Reading substitutions at a nanobody interface with a mite cystatin domain

Target, a cystatin domain-containing protein from Pyroglyphidae (possibly one domain of it): MSKPKQQDDHSKVGPICGGIAPESAEIDPNVREMVKKFQPKVEQKFGRKFQRFEPIKIRTQLVAGTNYFVKCHIGGDDYVHLRIYEPLPCMSKQPELIAIHPEMKKLNDPLDYFE

Starting nanobody: QVQLQESGGGLVQAGGSLRLSCAASGGTSSIYTMAWFRQAPGKAREFAAGINWNLNYTDYEDSVKGRFTISRDNAKNTMYLQMNSLKPEDTAVYYCAAGRRGYRVSFSREEWYDYWGKGTQVTVSS

Backbone model:
């Protein structure tokens, strides 16, 4: 997998093929809606209802589609980290919640890769 | 090598119940997920139910929700599938599968599983 290196600033912050892009607080409204649909499953894992479920940061990884690593605010000083796969549109498949980090997170915990 | 052995299949009338077992042995400390897949005659094998040992998390294919319950006995390294309110369309060979991914809450893709049992036949008569 080759690196998509460029000399300008925008190429340095873009996705790296096979890697995970830097954290971003800019979340496409369609991605936000996709993430919010998984709230019931995340609540099931933690055994509680959340006061809110708001994506606030993401990292992306290009695959055949996109892996999203998402930090969601769930109320107070509590956050959860999720891994979601969105297939390419041509694949005619729905996004899928792949993994939930088992630890309750804080705002400043880094949003790292996890399986 | 991890080895999976299914049991509990058989013939049952519609509306009846069966309980499938999948015993795991050999190097099981690296197994975090297990699932049941099923293959009806003439059809592709499809996901039915999954469990993450590590997270105590389960999920089900929509057609079996509310009727099937997956569970685990940690002491025996055995996964169970309780199948209630069985229908003729539940007739299939049921396969046990096991995988190594510790945080997974999605179970539906066959490529996520490294180990497979040989299957057990469930036949539901009308």

Residues are numbered sequentially along each chain, without an antibody numbering scheme. All structures and outcomes here are computed predictions, untested by experiment.

The site has two parts. The binder's CDR2 meets a target helix bearing K41, Q44 and K45. Its CDR3 pairs with the target strand from E96 to I100 and reaches target loop residues P102, F114 and E115. Each variant is made from the working design, the best so far, and compared with it.

1. Basically, L55->F/R109->M pushes predicted binding downward. Binder L55 lies against target K45 and P102, and binder R109 forms a salt bridge with target E96. Methionine cannot supply that charge, and phenylalanine may crowd the CDR2 contact. The variant has no reliable pose to confirm either idea.

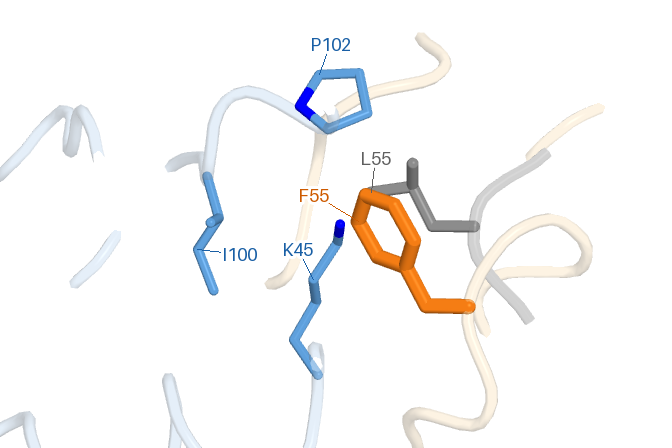
L55->F near target K45, I100 and P102, with the old side chain gray, the new one orange and target residues blue. Only one of the repeated predictions is pictured each time, with dashes for its possible hydrogen bonds; the text counts only contacts that most of the models share.

2. Following D59->E/V105->M, the modelled complex shows severely impaired binding. Binder D59 pairs with target K41, while V105 nestles against target L97, A99 and I100 and hydrogen-bonds to the I98 backbone. Both replacements are longer and may overshoot their partners, though the new contacts are unresolved.

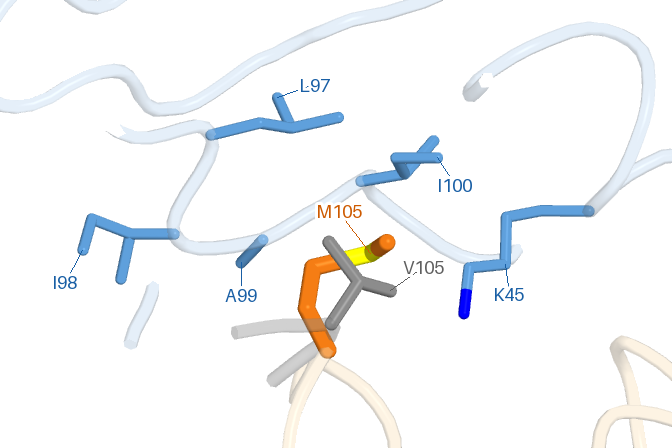
V105->M beside target L97, I98, A99 and I100.

3. Under V105->I/R109->P, interaction with the target is predicted to be strongly disfavoured, and no clear docking emerges. Isoleucine adds a carbon to the strand contact. Proline removes the charge facing target E96 and constrains the CDR3 backbone. Either could be responsible.

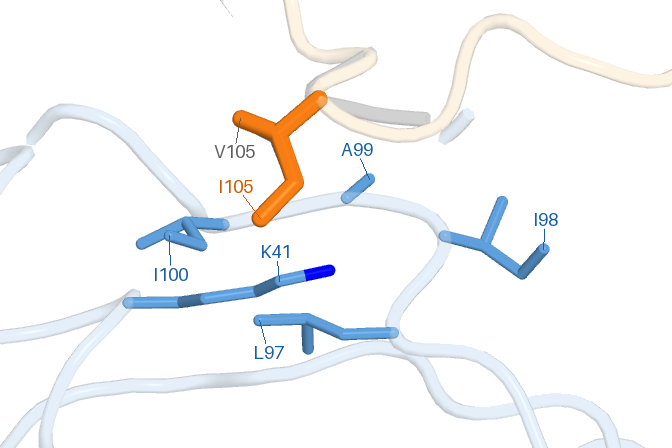
V105->I beside target L97, I98, A99 and I100.

4. Basically, L55->V/Y57->I lowers computed binding. Both CDR2 residues rest on target K45, with L55 also touching P102 and Y57 touching Q44. Smaller side chains may cover the helix less well, but the variant cannot be placed with confidence.

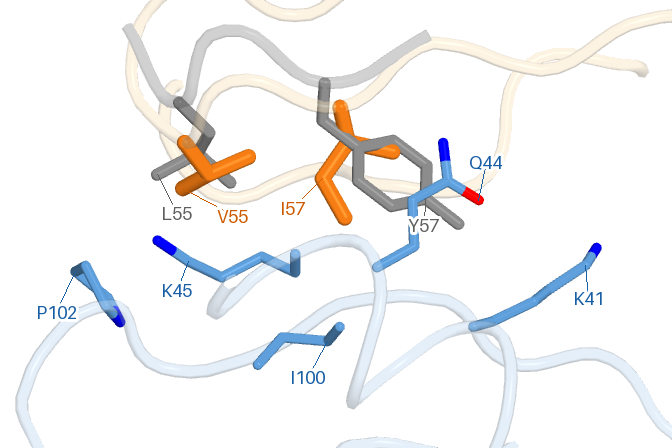
Y57->I/L55->V laid onto the earlier pose, near target K41, Q44, K45 and P102.

5. Following D59->E/S106->W, predicted binding is much weaker and the pose uncertain. Binder S106 hydrogen-bonds to target E96 and sits against E96 and I98. Tryptophan probably needs more room than this spot offers, though the lengthened acid facing target K41 may also contribute.

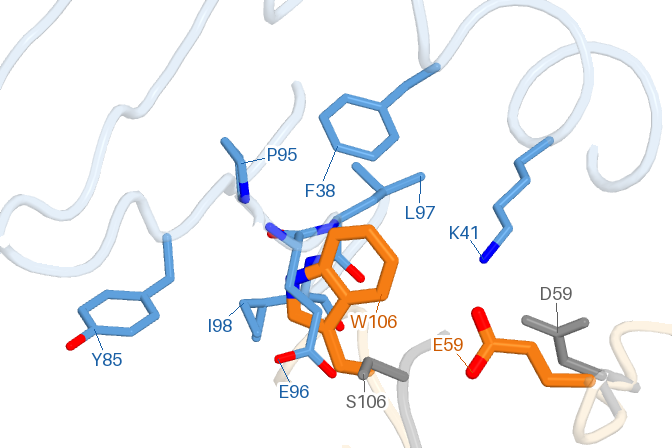
S106->W/D59->E laid onto the earlier pose, near target K41, E96, L97 and I98.

6. Under D59->Y/Y103->F, the modelled interaction is heavily disfavoured, with no dependable pose. Binder Y103 leans on target P102 and F114 and bonds to I100 through its backbone. Phenylalanine keeps the ring, whereas tyrosine at 59 abolishes the charge pairing with target K41, making that the likelier cost.

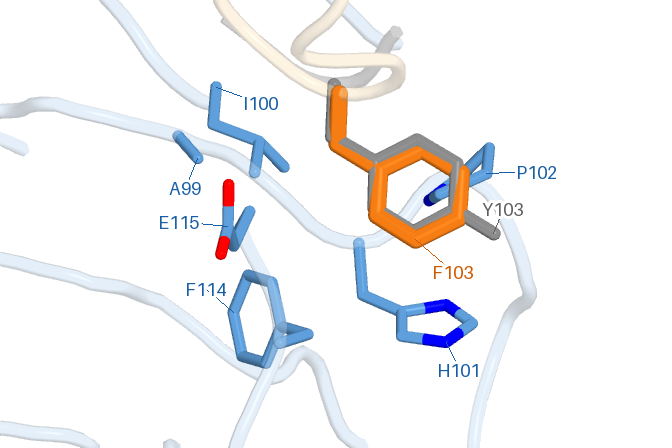
Y103->F among target I100, P102, F114 and E115.

7. Basically, Y103->I/S108->N pushes predicted binding far downward. Isoleucine removes the flat ring against target P102 and F114, and asparagine alters the group that hydrogen-bonds to target E96. Without a settled pose, both remain only possible causes.

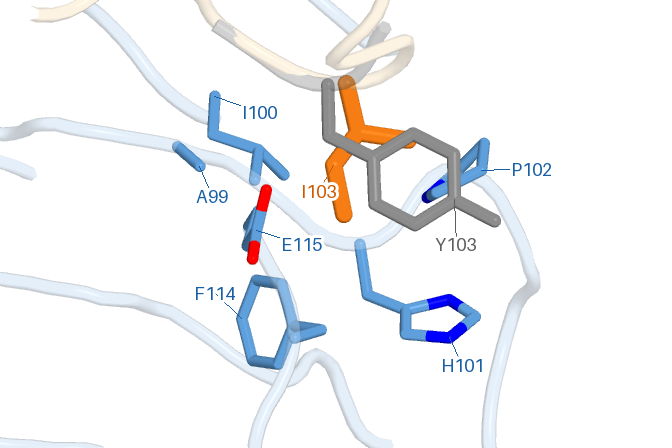
Y103->I among target I100, P102, F114 and E115.

8. Following L55->T/Y103->E, computed binding is greatly impaired and the binder's placement unclear. Both side chains that cover target P102 become more polar. Glutamate also brings negative charge near target E115, plausibly compounding the loss of hydrophobic contact.

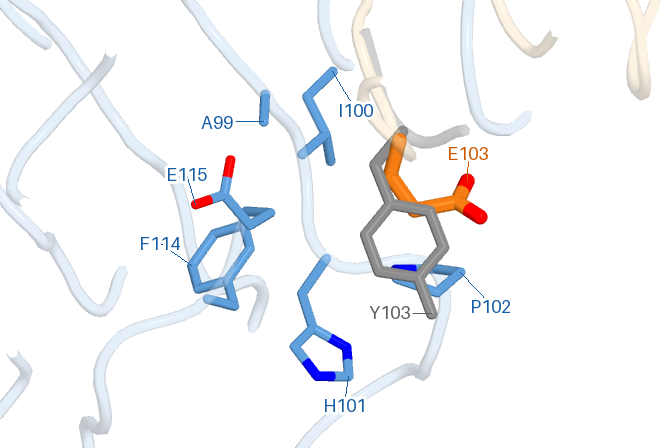
Y103->E among target I100, P102, F114 and E115.

9. Under I31->T/G102->D, interaction with the target is predicted to be favoured. Neither binder position, in CDR1 and CDR3 respectively, touches the target steadily before or after, but binder Y103 gains contact with target H101. Replacing a flexible glycine might help shape the loop, although the contacts leave the gain largely unexplained. This becomes the working design.

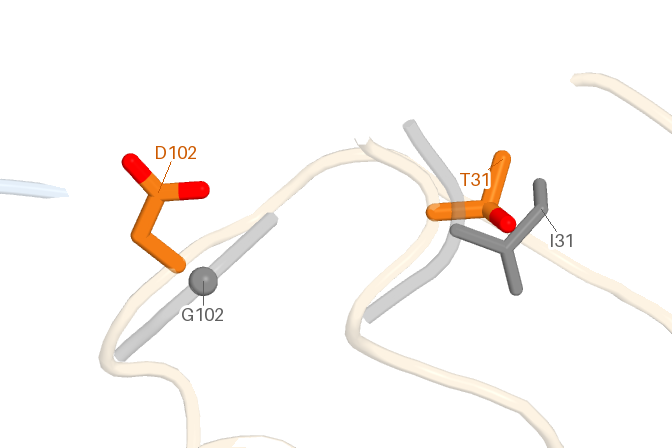
G102->D/I31->T, with no target residue close enough to be drawn.

10. Basically, Y103->R/S106->R drives modelled binding sharply down. Binder Y103 now spans target H101, P102, F114 and E115, and S106 fits against E96 and I98. Arginines might seem to suit the nearby acids, yet no convincing pose results, suggesting that shape matters more here than added positive charge.

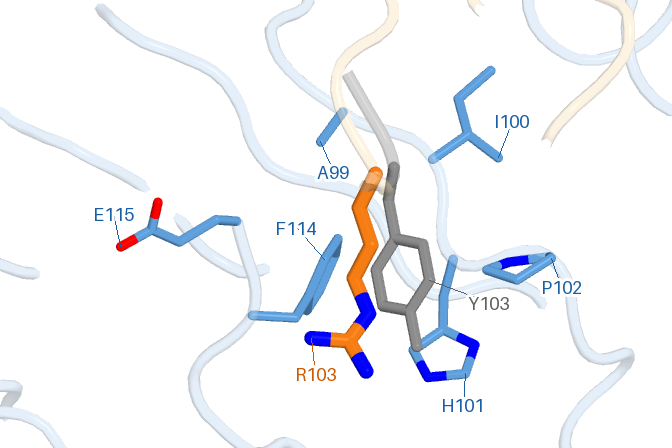
Y103->R laid onto the earlier pose, among target H101, P102, F114 and E115.

11. Following D59->N/S108->W, the complex shows far poorer predicted binding. Asparagine keeps the size of binder D59 but loses its charge opposite target K41, while tryptophan displaces the hydroxyl bonded to target E96. The unresolved pose cannot tell us which matters more.

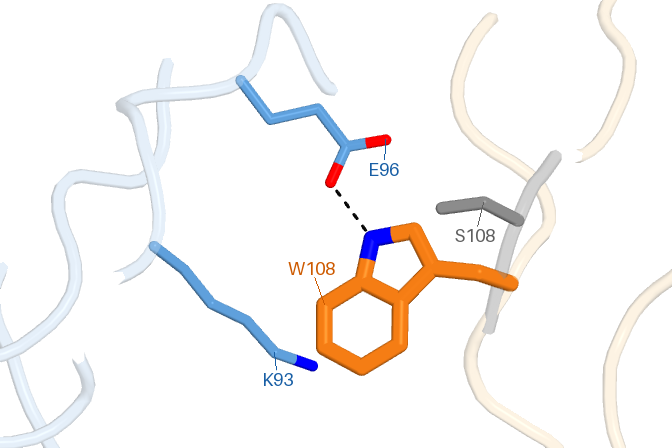
S108->W near target K93 and E96.

12. Under T58->Y/Y103->I, the computed interaction is strongly disfavoured, and docking is ambiguous. Binder T58 only grazes target Q44, so it has little contact to lose, though tyrosine adds bulk. Removing the ring at 103 again accompanies a large drop, which points toward that substitution without isolating it.

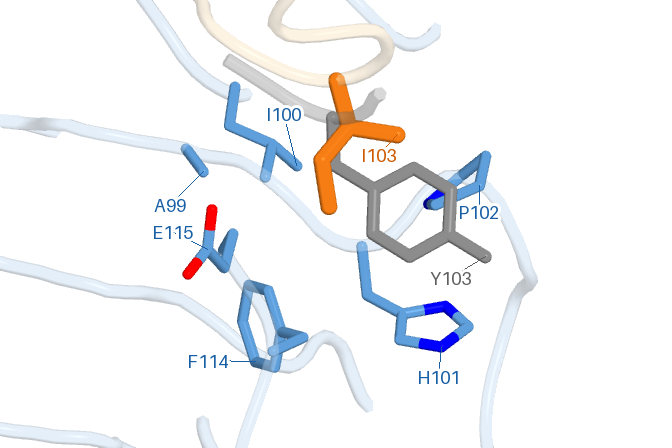
Y103->I among target H101, P102, F114 and E115.

13. Basically, L55->K/Y57->F cuts predicted binding steeply. Binder L55 touches target P102, and Y57 lies on Q44 and K45. Lysine may be repelled by the lysine-bearing helix, and phenylalanine lacks the hydroxyl, but there is no trustworthy pose to inspect.

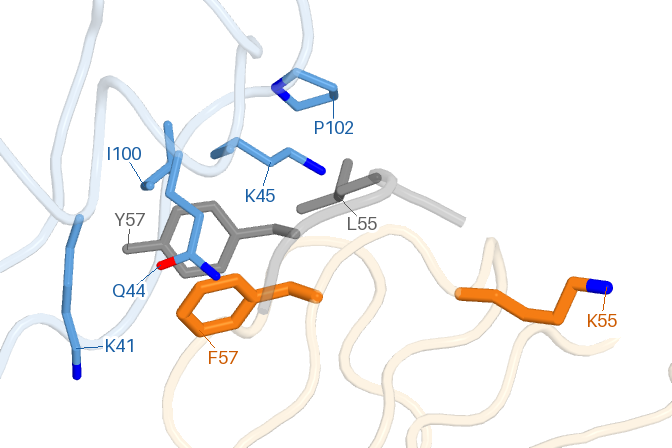
Y57->F/L55->K near target K41, Q44, K45 and P102.

14. Following L55->I/R104->M, the modelled complex shows improved binding. Binder I55 keeps the contact with target P102 and adds packing and a backbone hydrogen bond with K45. Binder R104 sits close to the like-charged target R83, whereas neutral M104 settles on I98, so relieved repulsion plausibly helps.

Elsewhere, binder Y103 gains a backbone bond to target E115, and binder R101 packs on E115 but nears target R83. Binder Y57 leaves target Q44, and R109 moves away from the positive charge of target K93. Both substitutions are carried forward.

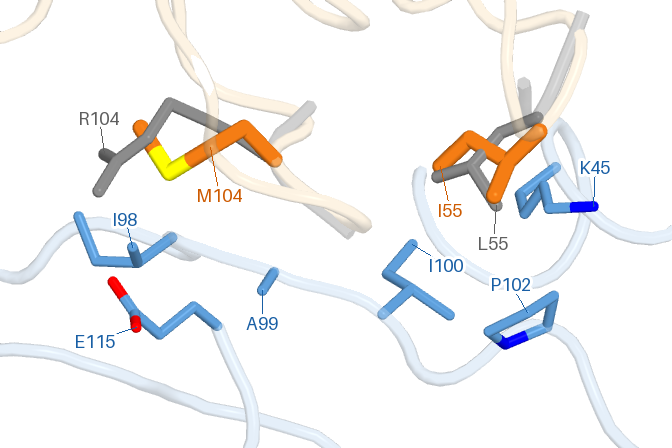
L55->I/R104->M near target K45, I98, P102 and E115, with the old binder laid onto the new pose.

15. Under Y103->F/W112->F, predicted interaction is favoured. Binder F103 retains its backbone bonds to target I100 and E115 and its packing on H101, P102 and F114, giving up only the packing on E115. F112 touches target I98 just as tryptophan does. These similar contacts do not explain the gain, but the hydroxyl at 103 appears dispensable, adding to the suspicion of D59->Y in variant 6. This is the new working design.

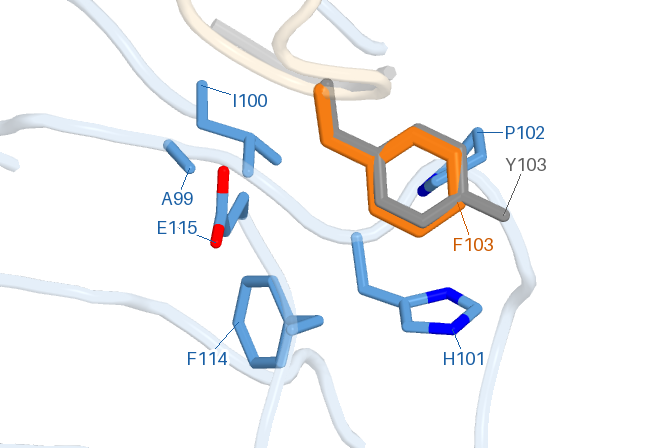
Y103->F among target I100, H101, P102, F114 and E115.

16. Basically, F103->I/S108->Y sends computed binding far lower, leaving no firm pose. Binder S108 now only brushes target E96, so losing the broad contact of F103 with the target loops seems the likelier cause. Crowding by tyrosine remains possible.

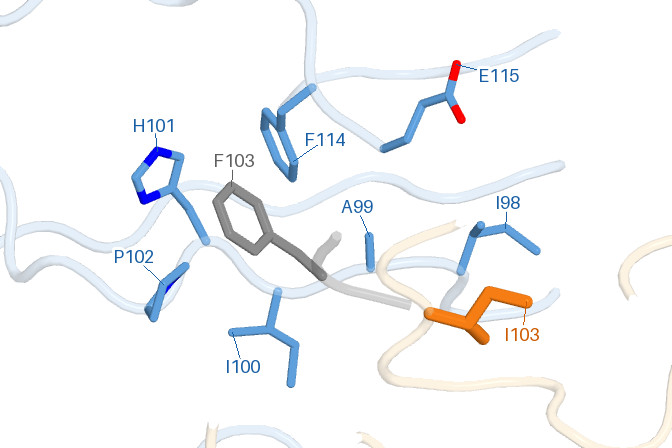
F103->I laid onto the earlier pose, among target H101, P102 and F114.

17. Following F103->L/M104->F, predicted binding is badly impaired. Binder L103 keeps only target P102, losing H101, F114 and both backbone bonds. F104 packs on target I98 and E115 but lacks the backbone bond that M104 now makes to E115. Binder I55 also loses its bond to target K45 and contact with P102, and S106 its backbone bond to I98. Hydrophobicity alone seems insufficient to keep the loop seated.

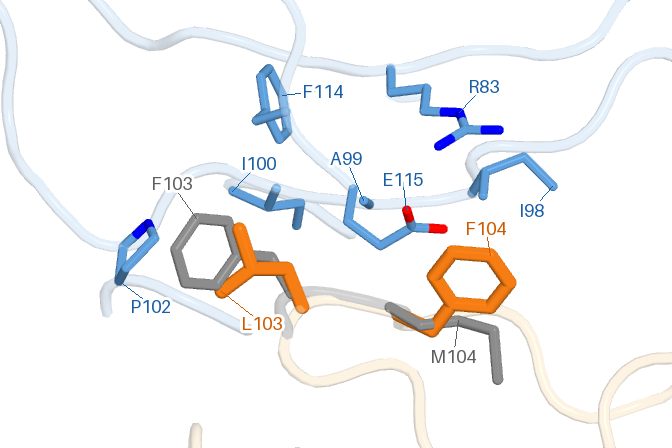
F103->L/M104->F near target I98, P102, F114 and E115.

18. Under Y57->R/S106->N, the modelled interaction is greatly disfavoured and the pose indeterminate. Arginine puts a positive charge where binder Y57 rests on target K45. Asparagine enlarges a serine fitted closely to target E96 and I98. Repulsion, crowding or both could account for the drop.

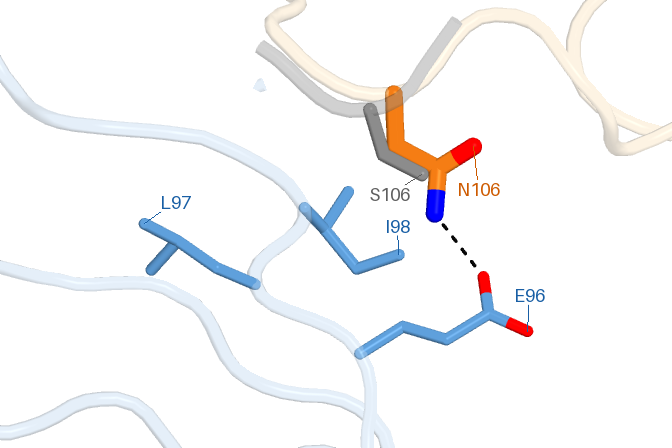
S106->N beside target E96, L97 and I98.

The best design is variant 15, which carries I31->T/L55->I/G102->D/Y103->F/R104->M/W112->F. Its predicted binding is far better than the start's, with moderate confidence in the interface.

Final nanobody: QVQLQESGGGLVQAGGSLRLSCAASGGTSSTYTMAWFRQAPGKAREFAAGINWNINYTDYEDSVKGRFTISRDNAKNTMYLQMNSLKPEDTAVYYCAAGRRDFMVSFSREEFYDYWGKGTQVTVSS

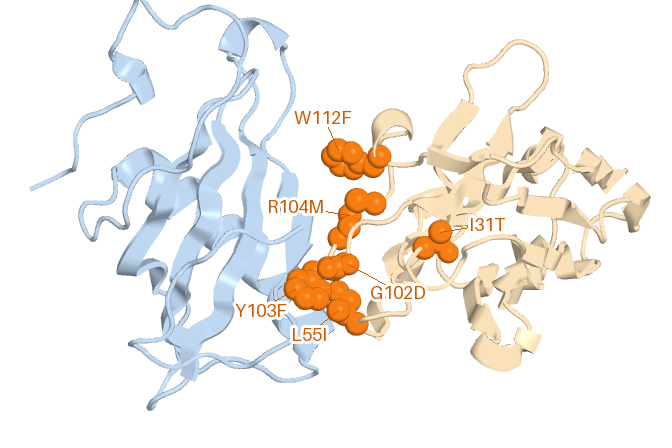
The final complex, with the target pale blue, the binder pale orange and the side chains that differ from the start as orange spheres.

Because substitutions come in pairs, what this target wants is inferred from patterns. The predictions favour a CDR3 that pairs its backbone with target I98, I100 and E115. Binder position 103 is best served by an aromatic ring against target H101, P102 and F114, since every variant with an aliphatic or charged residue there fares far worse. They also favour neutral methionine at 104, compact valine at 105, small serines at 106 and 108, and an aromatic at 112 against target I98. Binder R101 and R109 supply salt bridges to target E115 and E96.

In CDR2, the predictions favour isoleucine at 55 and tyrosine at 57 against target K45, with D59 opposite target K41. They argue against positive charge facing that helix, giving up the salt bridges, and added bulk along the target strand at binder positions 105, 106 and 108.